The surface that this nanobody covers on Prp, a ribosomal processing cysteine protease from Thermoanaerobacteraceae, combines a helical face, strands bearing both hydrophobic and charged side chains, and loops rich in acidic residues. All three of the binder's complementarity-determining regions (CDRs) reach it. Every structure and binding outcome described here is computed, not measured.

Target sequence: MIEVKVWRNPQGDIYKFYVKGHAGYDEYGKDIVCAAVSAISQTAVLGIENIKGVKIRKEIEEGNLEVEVKEVLKEEDKIKLQAILETMVLGLKDVASGYSEYVKVEEV

Starting binder sequence: QLQLVESGGGLVQAGGSMRLSCAASGTIRFMVMGWHRQAPGKQRELVAKIILIRTKYDDSVKGRFTISRDNTKNTVYLQMNSLKVEDTAVYYCAAGNIFAKGADYWGQGTQVTVSS

Modelled complex:
Amino acid sequence: MIEVKVWRNPQGDIYKFYVKGHAGYDEYGKDIVCAAVSAISQTAVLGIENIKGVKIRKEIEEGNLEVEVKEVLKEEDKIKLQAILETMVLGLKDVASGYSEYVKVEEV
Amino acid sequence: QLQLVESGGGLVQAGGSMRLSCAASGTIRFMVMGWHRQAPGKQRELVAKIILIRTKYDDSVKGRFTISRDNTKNTVYLQMNSLKVEDTAVYYCAAGNIFAKGADYWGQGTQVTVSS
Repeated sequence: MIEVKVWRNPQGDIYKFYVKGHAGYDEYGKDIVCAAVSAISQTAVLGIENIKGVKIRKEIEEGNLEVEVKEVLKEEDKIKLQAILETMVLGLKDVASGYSEYVKVEEV
Repeated sequence: QLQLVESGGGLVQAGGSMRLSCAASGTIRFMVMGWHRQAPGKQRELVAKIILIRTKYDDSVKGRFTISRDNTKNTVYLQMNSLKVEDTAVYYCAAGNIFAKGADYWGQGTQVTVSS
């Protein structure tokens, strides 16, 4: 199972997430679940890295992708960051709704 | 079905340099790409891997080898500098998903021989 966890501050802004585990969908075709989660989550990281005023702590390893927001310099940077993170969460939740035995999304 | 083809191996003197290439038949975007090697009578071991923007190396090659990739060419490289006789092995390119266990795809390998 792939477990997604998302942390929000009292203002509702996402400041941390992780994607952990391995899909056990099926040997044939299990790539579609892993591929979807991989593409959505890694694209979010690429987008965040493209924002000059955002600093993150990241851990990128087999079976573990973790991001924590450390610094956001400008309101403009915060808006871009949250748009990327909210889009990622929507996509991951959509995958989880279709593959609930293999992907779970939990908000904290 | 992704196919991986290694090239660039051969004979090189100790202290020399060599660059291996791994051409993929399809996109390598978002994949874990790696190089493994197998010396005669030994088990296959990880040499280097690249996951998105992060690289990792076996301690025996750190500072001497560099893994890189060109996603637009679907190609992964291993730059090997300061080669030692102990680096003699068959080098395999491998590919997999970050959320899958182990590599899903392997190349046929390319021989690297380092002579003293």

Residues are numbered sequentially along each chain, not by an antibody scheme. All swaps are in the binder. Each variant is built on and compared with the parent, the best design so far, which is initially the starting nanobody.

If the binder is given p.Phe30Thr, it is expected to bind the target worse. In CDR1, Phe30 lies against target Ala39 and Gln42, and its backbone hydrogen-bonds to target Ser38 and Gln42. The variant cannot be placed reliably, but a small, polar, β-branched side chain may suit this helical patch poorly. The parent stays.

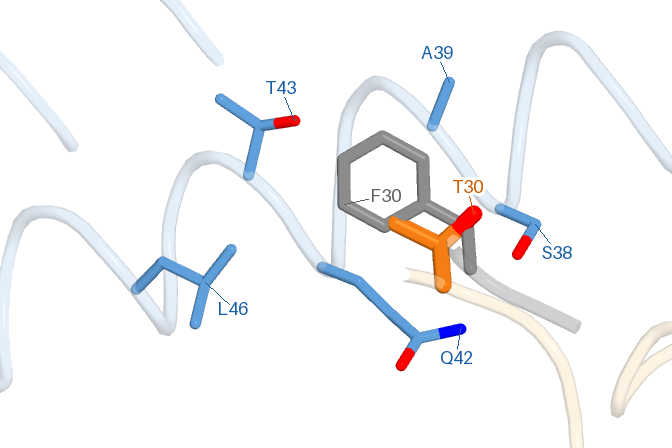
Close-up of p.Phe30Thr, with the old side chain gray, the new one orange, and target residues including Ser38, Ala39 and Gln42 blue. In every panel, a dashed line is a polar contact in that particular model; only those that persist from model to model count as bonds in the text.

In the event of p.Lys49Asn, affinity for the target is predicted to decrease. Lys49 in CDR2 forms salt bridges with target Glu61 and Glu62. Although the variant's pose is uncertain, a shorter, neutral asparagine cannot supply that charge pairing, which plausibly explains the loss. The lysine is retained.

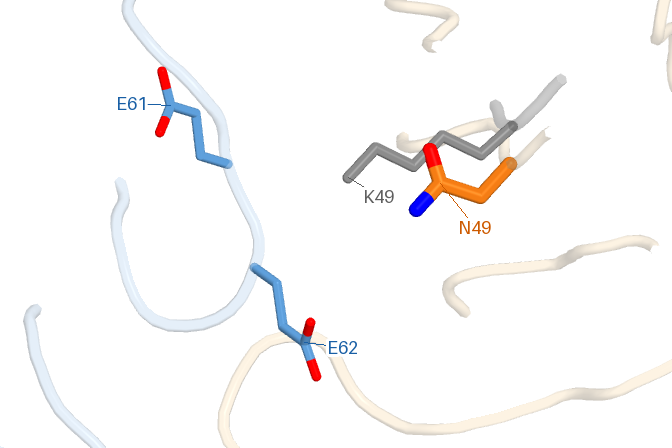
The p.Lys49Asn swap beside target Glu61 and Glu62.

On this prediction, p.Phe30Leu, p.Val32Lys, p.Ala100Glu and p.Tyr105Met together would make binding weaker. In the parent, Phe30 meets the target helix, Val32 rests on target Glu62, Ala100 grazes target His22 and Cys34, and Tyr105 has no consistent contact. With simultaneous changes and no dependable pose, no single cause emerges, and the set is dropped.

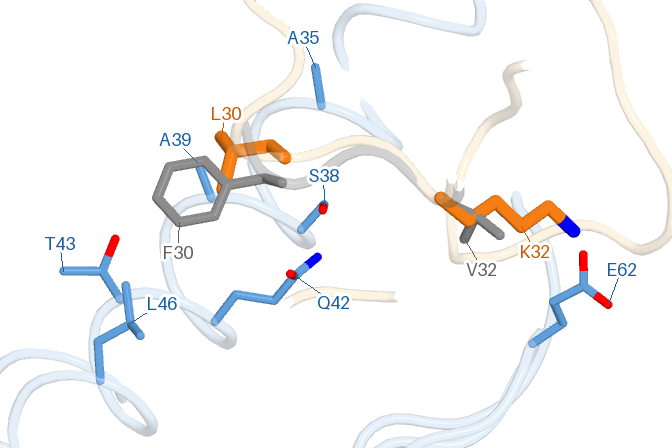
The p.Phe30Leu and p.Val32Lys swaps laid onto the parent's pose, with target Ala39, Gln42 and Glu62.

In the presence of p.Ala100Glu alone, predicted binding appears diminished. Ala100 in CDR3 only brushes target His22 and Cys34, and the glutamate's contacts are unresolved. A larger, charged side chain may be hard to accommodate in this parent's loop, though the contacts do not establish why. The parent is unchanged.

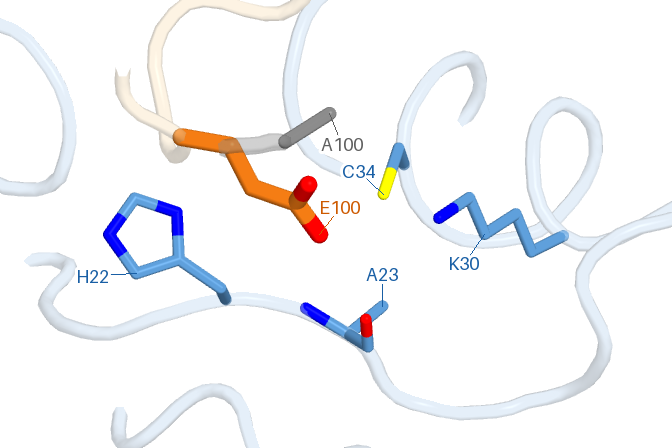
The p.Ala100Glu swap laid onto the parent's pose, near target His22, Lys30 and Cys34.

For the variant with p.Ile51Val and p.Ile98Pro, the computed verdict is destabilizing for binding. Binder Ile51 contacts target Ile60 and Glu61, while binder Ile98 contacts target Glu61 and Glu62 and shares a backbone hydrogen bond with target Gly63. Valine offers less surface, and proline lacks an amide hydrogen and constrains the loop. Either could matter, but no reliable pose separates them, and neither is kept.

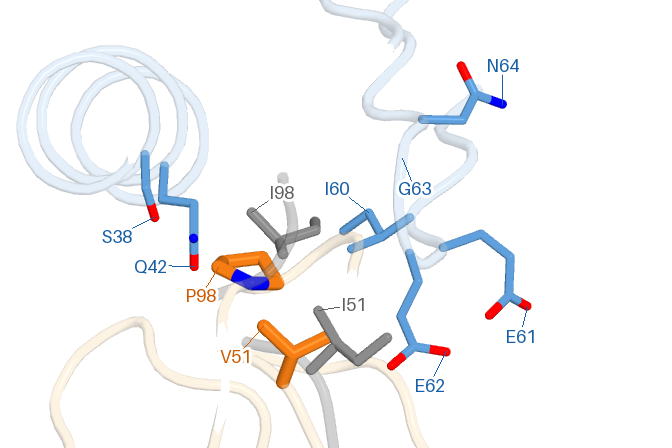
The p.Ile98Pro and p.Ile51Val swaps laid onto the parent's pose, with target Ile60, Glu61 and Gly63.

If the binder carries p.Phe99Ile, it is predicted to bind the target worse. The ring of Phe99 in CDR3 sits among target Ile2, Val19, Val37, Ser38 and Gly63, and its backbone hydrogen-bonds to target His22 and Ala23. Isoleucine is also hydrophobic yet yields no clear pose, suggesting that size and shape matter here. Phenylalanine remains.

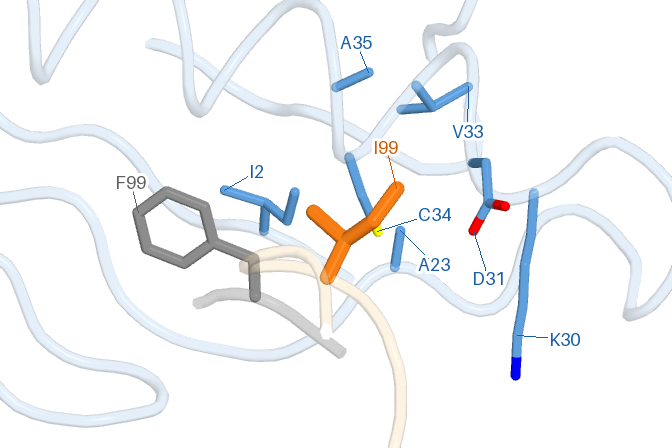
The p.Phe99Ile swap laid onto the parent's pose, with target Ile2, Ala23 and Cys34.

With p.Phe30Leu alone, affinity is expected to decrease. Leucine keeps the hydrophobic character of the ring that meets target Ala39 and Gln42, but its own placement is uncertain. This parent may depend on the broader contact of phenylalanine, and it stays as it is.

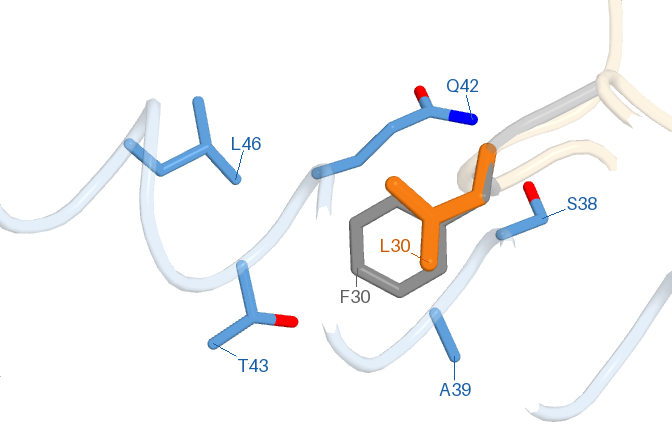
The p.Phe30Leu swap laid onto the parent's pose, with target Ala39, Gln42 and Leu46.

On this prediction, p.Ile98Leu would make binding about the same. Leucine preserves the backbone bond to target Gly63 while shifting contact from target Glu61 and Glu62 to Gln42 and Ile60. Target Ser38 gains a hydrogen bond from binder Asn97 and loses that with binder Phe30, and binder Ile53 leaves target Glu49. Gains and losses seem to cancel, and the swap is not adopted.

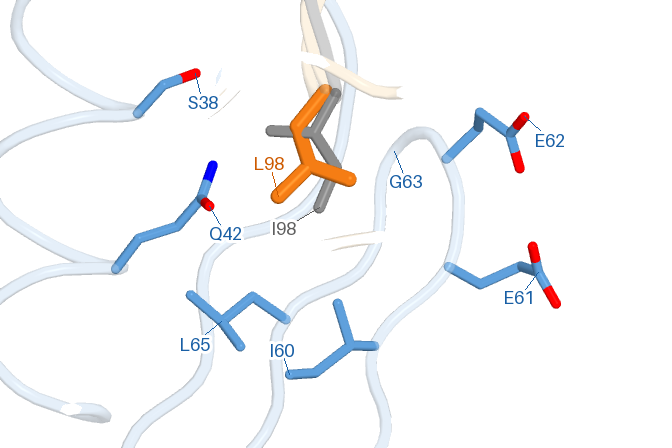
The p.Ile98Leu swap among target Gln42, Ile60, Glu61 and Gly63.

In the presence of p.Ile53Trp and p.Lys101Leu, modelled binding appears diminished. Ile53 in CDR2 lies against target Glu49 and Lys58, whereas Lys101 in CDR3 scarcely reaches target His22. The new contacts cannot be trusted, so added bulk and lost charge both remain possible causes. The pair is discarded.

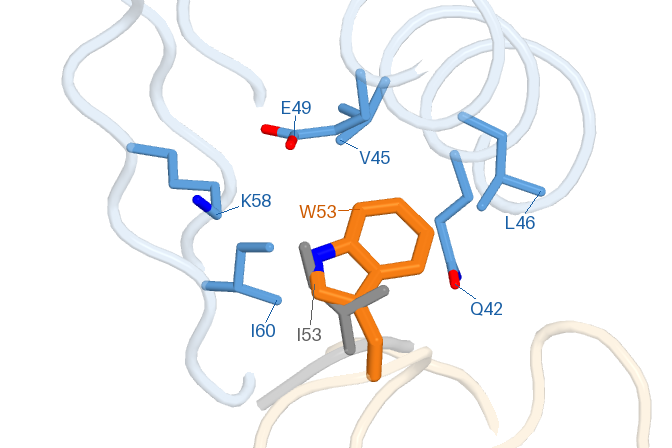
The p.Ile53Trp swap laid onto the parent's pose, with target Val45, Glu49 and Lys58.

For p.Val32Asn with p.Leu52Phe, the predicted effect on binding is destabilizing. Binder Val32 touches target Glu62, and binder Leu52 fits against target Gln42, Val45 and Leu46. The variant has no well-defined pose; added polarity at the first site or a rigid ring at the second could disturb the fit. The parent stands.

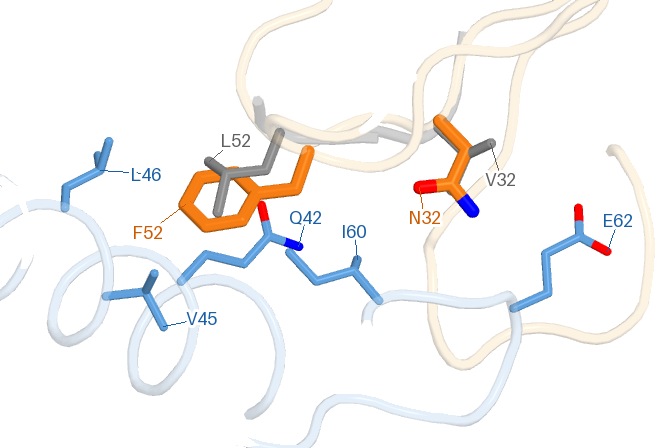
The p.Leu52Phe and p.Val32Asn swaps with target Gln42, Val45, Leu46 and Glu62.

If the binder is given p.Asp104Gly, it is expected to bind the target better. Asp104 in CDR3 holds a negative charge close to target Asp31. Glycine removes that charge, and its backbone hydrogen-bonds to target Tyr28. Relief of repulsion is a plausible cause, perhaps helped by greater backbone freedom. This variant becomes the parent.

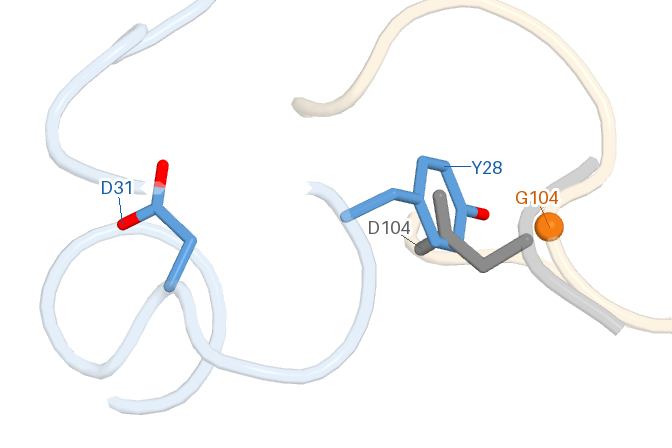
The p.Asp104Gly swap beside target Tyr28 and Asp31.

In the event of p.Gly96Phe, p.Asn97Trp, p.Ile98Tyr and p.Ala103Trp, predicted affinity falls sharply. Binder Gly96 and Ala103 skim target Tyr28, binder Asn97 hydrogen-bonds to target Tyr28 and Cys34, and binder Ile98 pairs with the backbone of target Gly63. No credible pose results. So much aromatic bulk may crowd or reshape CDR3, and the set is rejected.

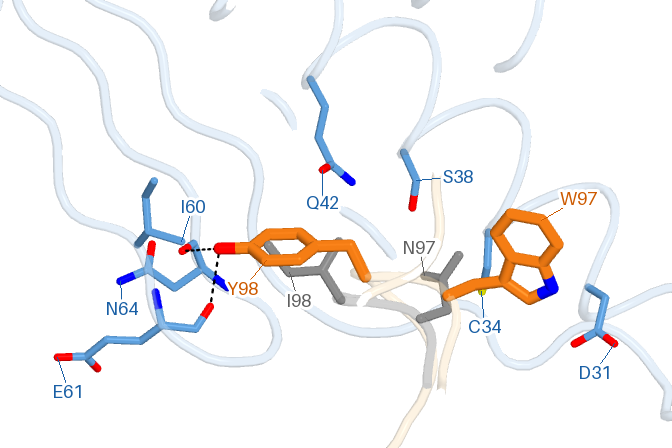
The p.Ile98Tyr and p.Asn97Trp swaps with target Cys34, Ser38, Ile60 and Glu61.

On this prediction, p.Val32Asn alone would make binding far weaker. Val32 in CDR1 rests on target Glu62, and the asparagine variant cannot be positioned with confidence. That modest contact hardly explains so large a loss; valine may also support the shape of the binding loops. It is retained.

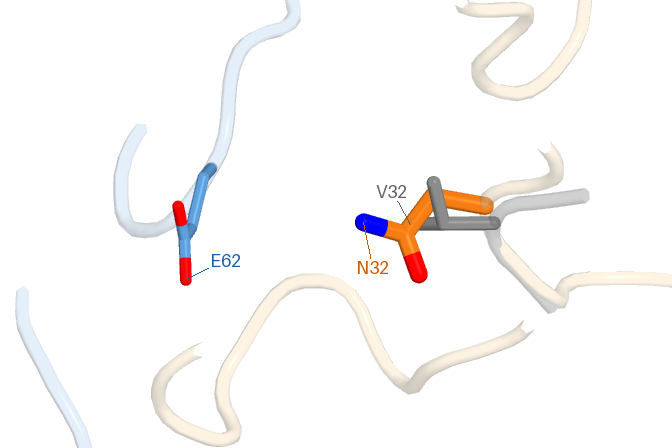
The p.Val32Asn swap beside target Glu62.

In the presence of p.Ile53Leu and p.Phe99Tyr, computed binding appears diminished. Leucine reshapes the side chain facing target Glu49 and Lys58, while tyrosine adds a hydroxyl to the ring surrounded by target Ile2, Val19 and Val37. Burying that polar group could be costly, but the pose is uncertain and neither swap is isolated. Both are dropped.

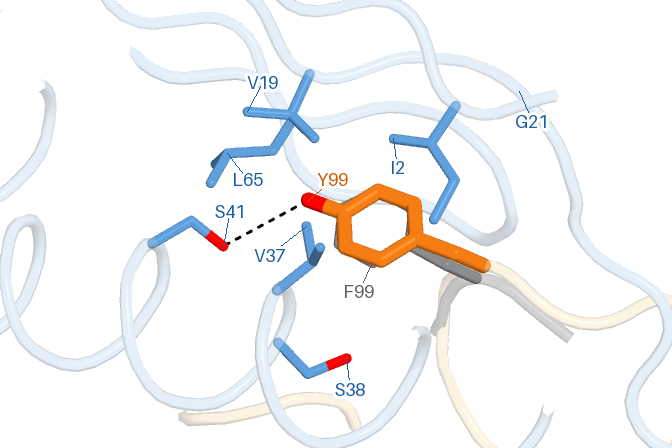
The p.Phe99Tyr swap among target Ile2, Val19, Val37 and Ser38.

For p.Ile53Asp with p.Asn97Asp, the computed verdict is strongly stabilizing for binding. Binder Asp53 replaces isoleucine's nonpolar contacts with a salt bridge to target Lys58, despite the like charge of nearby target Glu49. Binder Asp97 stays against target Cys34 but trades hydrogen bonds with target Tyr28 and Cys34 for one with Ser38.

Elsewhere, binder Leu52 and Ile98 gain contact with target Ile60, and binder Phe99 with target Cys34. The binder loses the links from its Phe30, Lys49 and Leu52 to target Ser38, Glu61 and Val45, respectively. The new polar pairings may drive the gain, although neither swap can be credited alone. Both pass into the new parent.

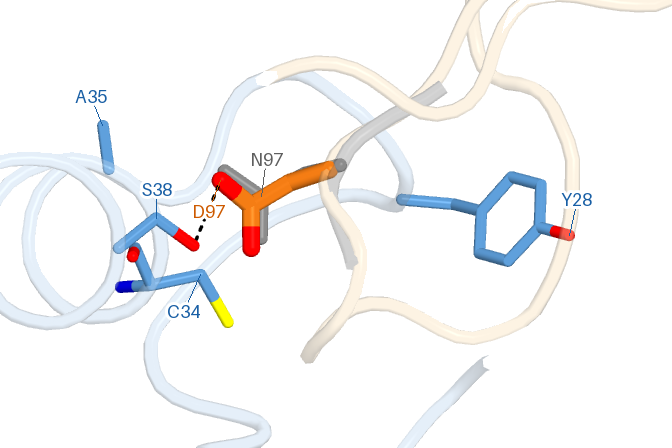
The p.Asn97Asp swap with target Tyr28, Cys34, Ala35 and Ser38.

If the binder receives p.Ala100Glu and p.Lys101Pro, it is predicted to bind about as well as before. Where alanine makes only glancing contact, binder Glu100 lies against target Tyr28 and Cys34 and hydrogen-bonds to the backbone of target Gly29, but approaches target Asp31. Proline, like lysine, contacts target His22 and Tyr28. Repulsion may offset the added contacts, and the parent is kept.

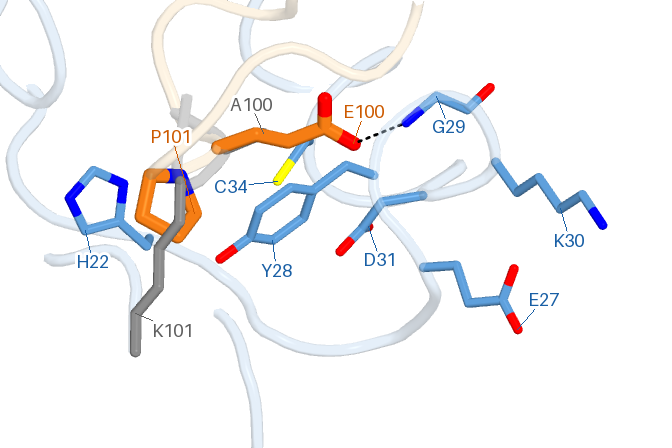
The p.Ala100Glu and p.Lys101Pro swaps with target His22, Tyr28, Gly29 and Asp31.

With p.Arg29Ala, p.Met31Leu, p.Arg54Ser and p.Ala103Pro, affinity is expected to stay put. Binder positions 29, 31 and 103 have little or no target contact before or after. Binder Ser54 gives up arginine's backbone-directed hydrogen bond to target Lys58 and most contact with target Ile60, but also removes a like charge near that lysine. Binder Leu52 regains target Val45, binder Ile98 reaches target Glu61 and Glu62, and binder Phe30 leaves target Thr43. These changes may balance, and none is carried forward.

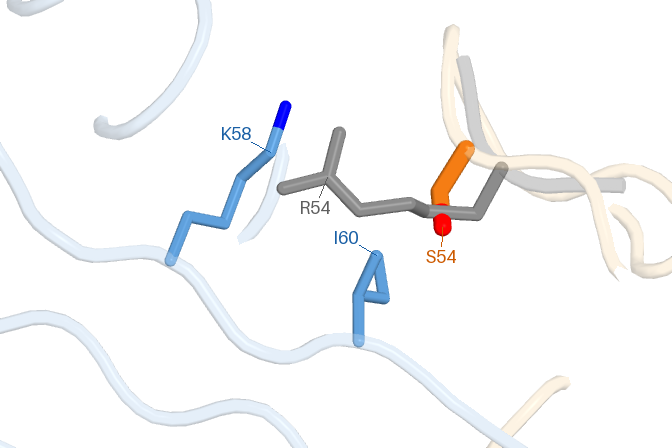
The p.Arg54Ser swap beside target Lys58 and Ile60.

On this prediction, p.Phe30Leu, p.Ile98Leu, p.Ala100Glu and p.Ala103Pro together would make binding stronger. Binder Leu30 keeps its contact and backbone bond with target Gln42 but loses target Ala39, Thr43 and Leu46. Binder Leu98 retains target Ile60 and Gly63 and adds Gln42, which binder Leu52 releases. Binder Glu100 lies against target Tyr28 and Cys34 and hydrogen-bonds to target His22 and Gly29, though close to target Asp31. Binder Pro103, like alanine, only grazes target Tyr28.

Tested singly in the starting design, the first three swaps are predicted to be unfavorable or neutral. Their effects therefore seem to depend on one another, on the proline or on the changes already adopted. All four are kept.

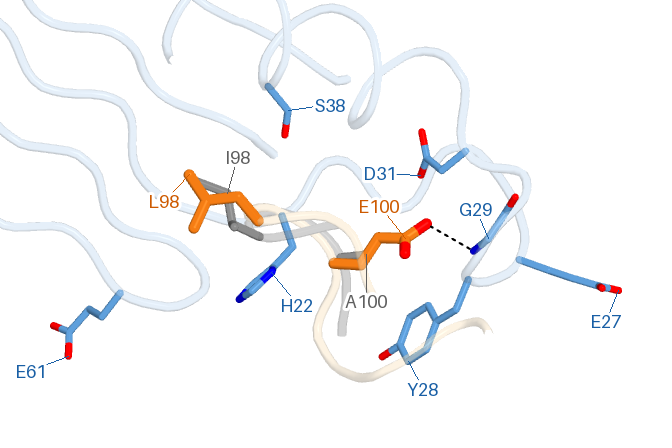
The p.Ile98Leu and p.Ala100Glu swaps with target His22, Tyr28, Gly29, Ser38 and Glu61.

This last variant is the best overall, with a confidently modelled interface and far stronger predicted binding than the start. It carries p.Phe30Leu, p.Ile53Asp, p.Asn97Asp, p.Ile98Leu, p.Ala100Glu, p.Ala103Pro and p.Asp104Gly.

Final binder sequence: QLQLVESGGGLVQAGGSMRLSCAASGTIRLMVMGWHRQAPGKQRELVAKIILDRTKYDDSVKGRFTISRDNTKNTVYLQMNSLKVEDTAVYYCAAGDLFEKGPGYWGQGTQVTVSS

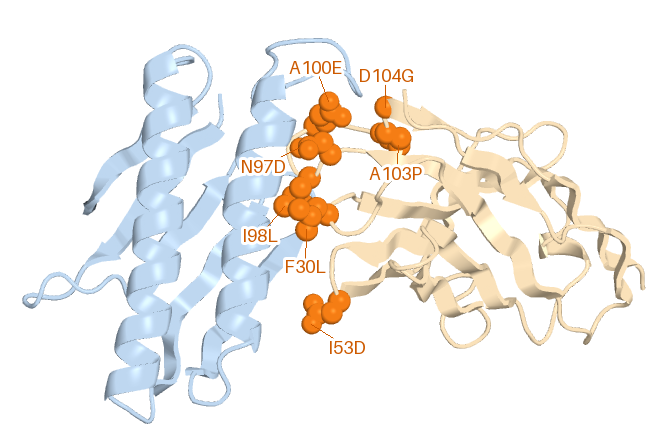
The whole final complex, with the target pale blue, the binder pale orange and side chains that differ from the start as orange spheres.

Against this target, the predictions favor a binder anchored by CDR3. Phe99 occupies the hydrophobic site formed by target Ile2, Val19 and Val37, and isoleucine or leucine at binder position 98 holds the backbone bond to target Gly63. They also favor binder Val32 and a positive Lys49 beside target Glu62, with aliphatic binder residues 51 and 52 against target Ile60. Aspartates at binder positions 53 and 97, tested only as a pair, suit target Lys58 and Ser38, while glycine is preferred to aspartate at binder position 104, near target Asp31. Binder position 30 appears to suit a sizeable hydrophobic residue, though leucine there and glutamate at 100 are favored only in the final combination.

The predictions disfavor asparagine at binder positions 32 and 49, threonine at 30 and isoleucine at 99. With less certainty, because the swaps come in groups, they also argue against tyrosine at 99, proline at 98 and extra aromatic bulk in CDR2 or CDR3.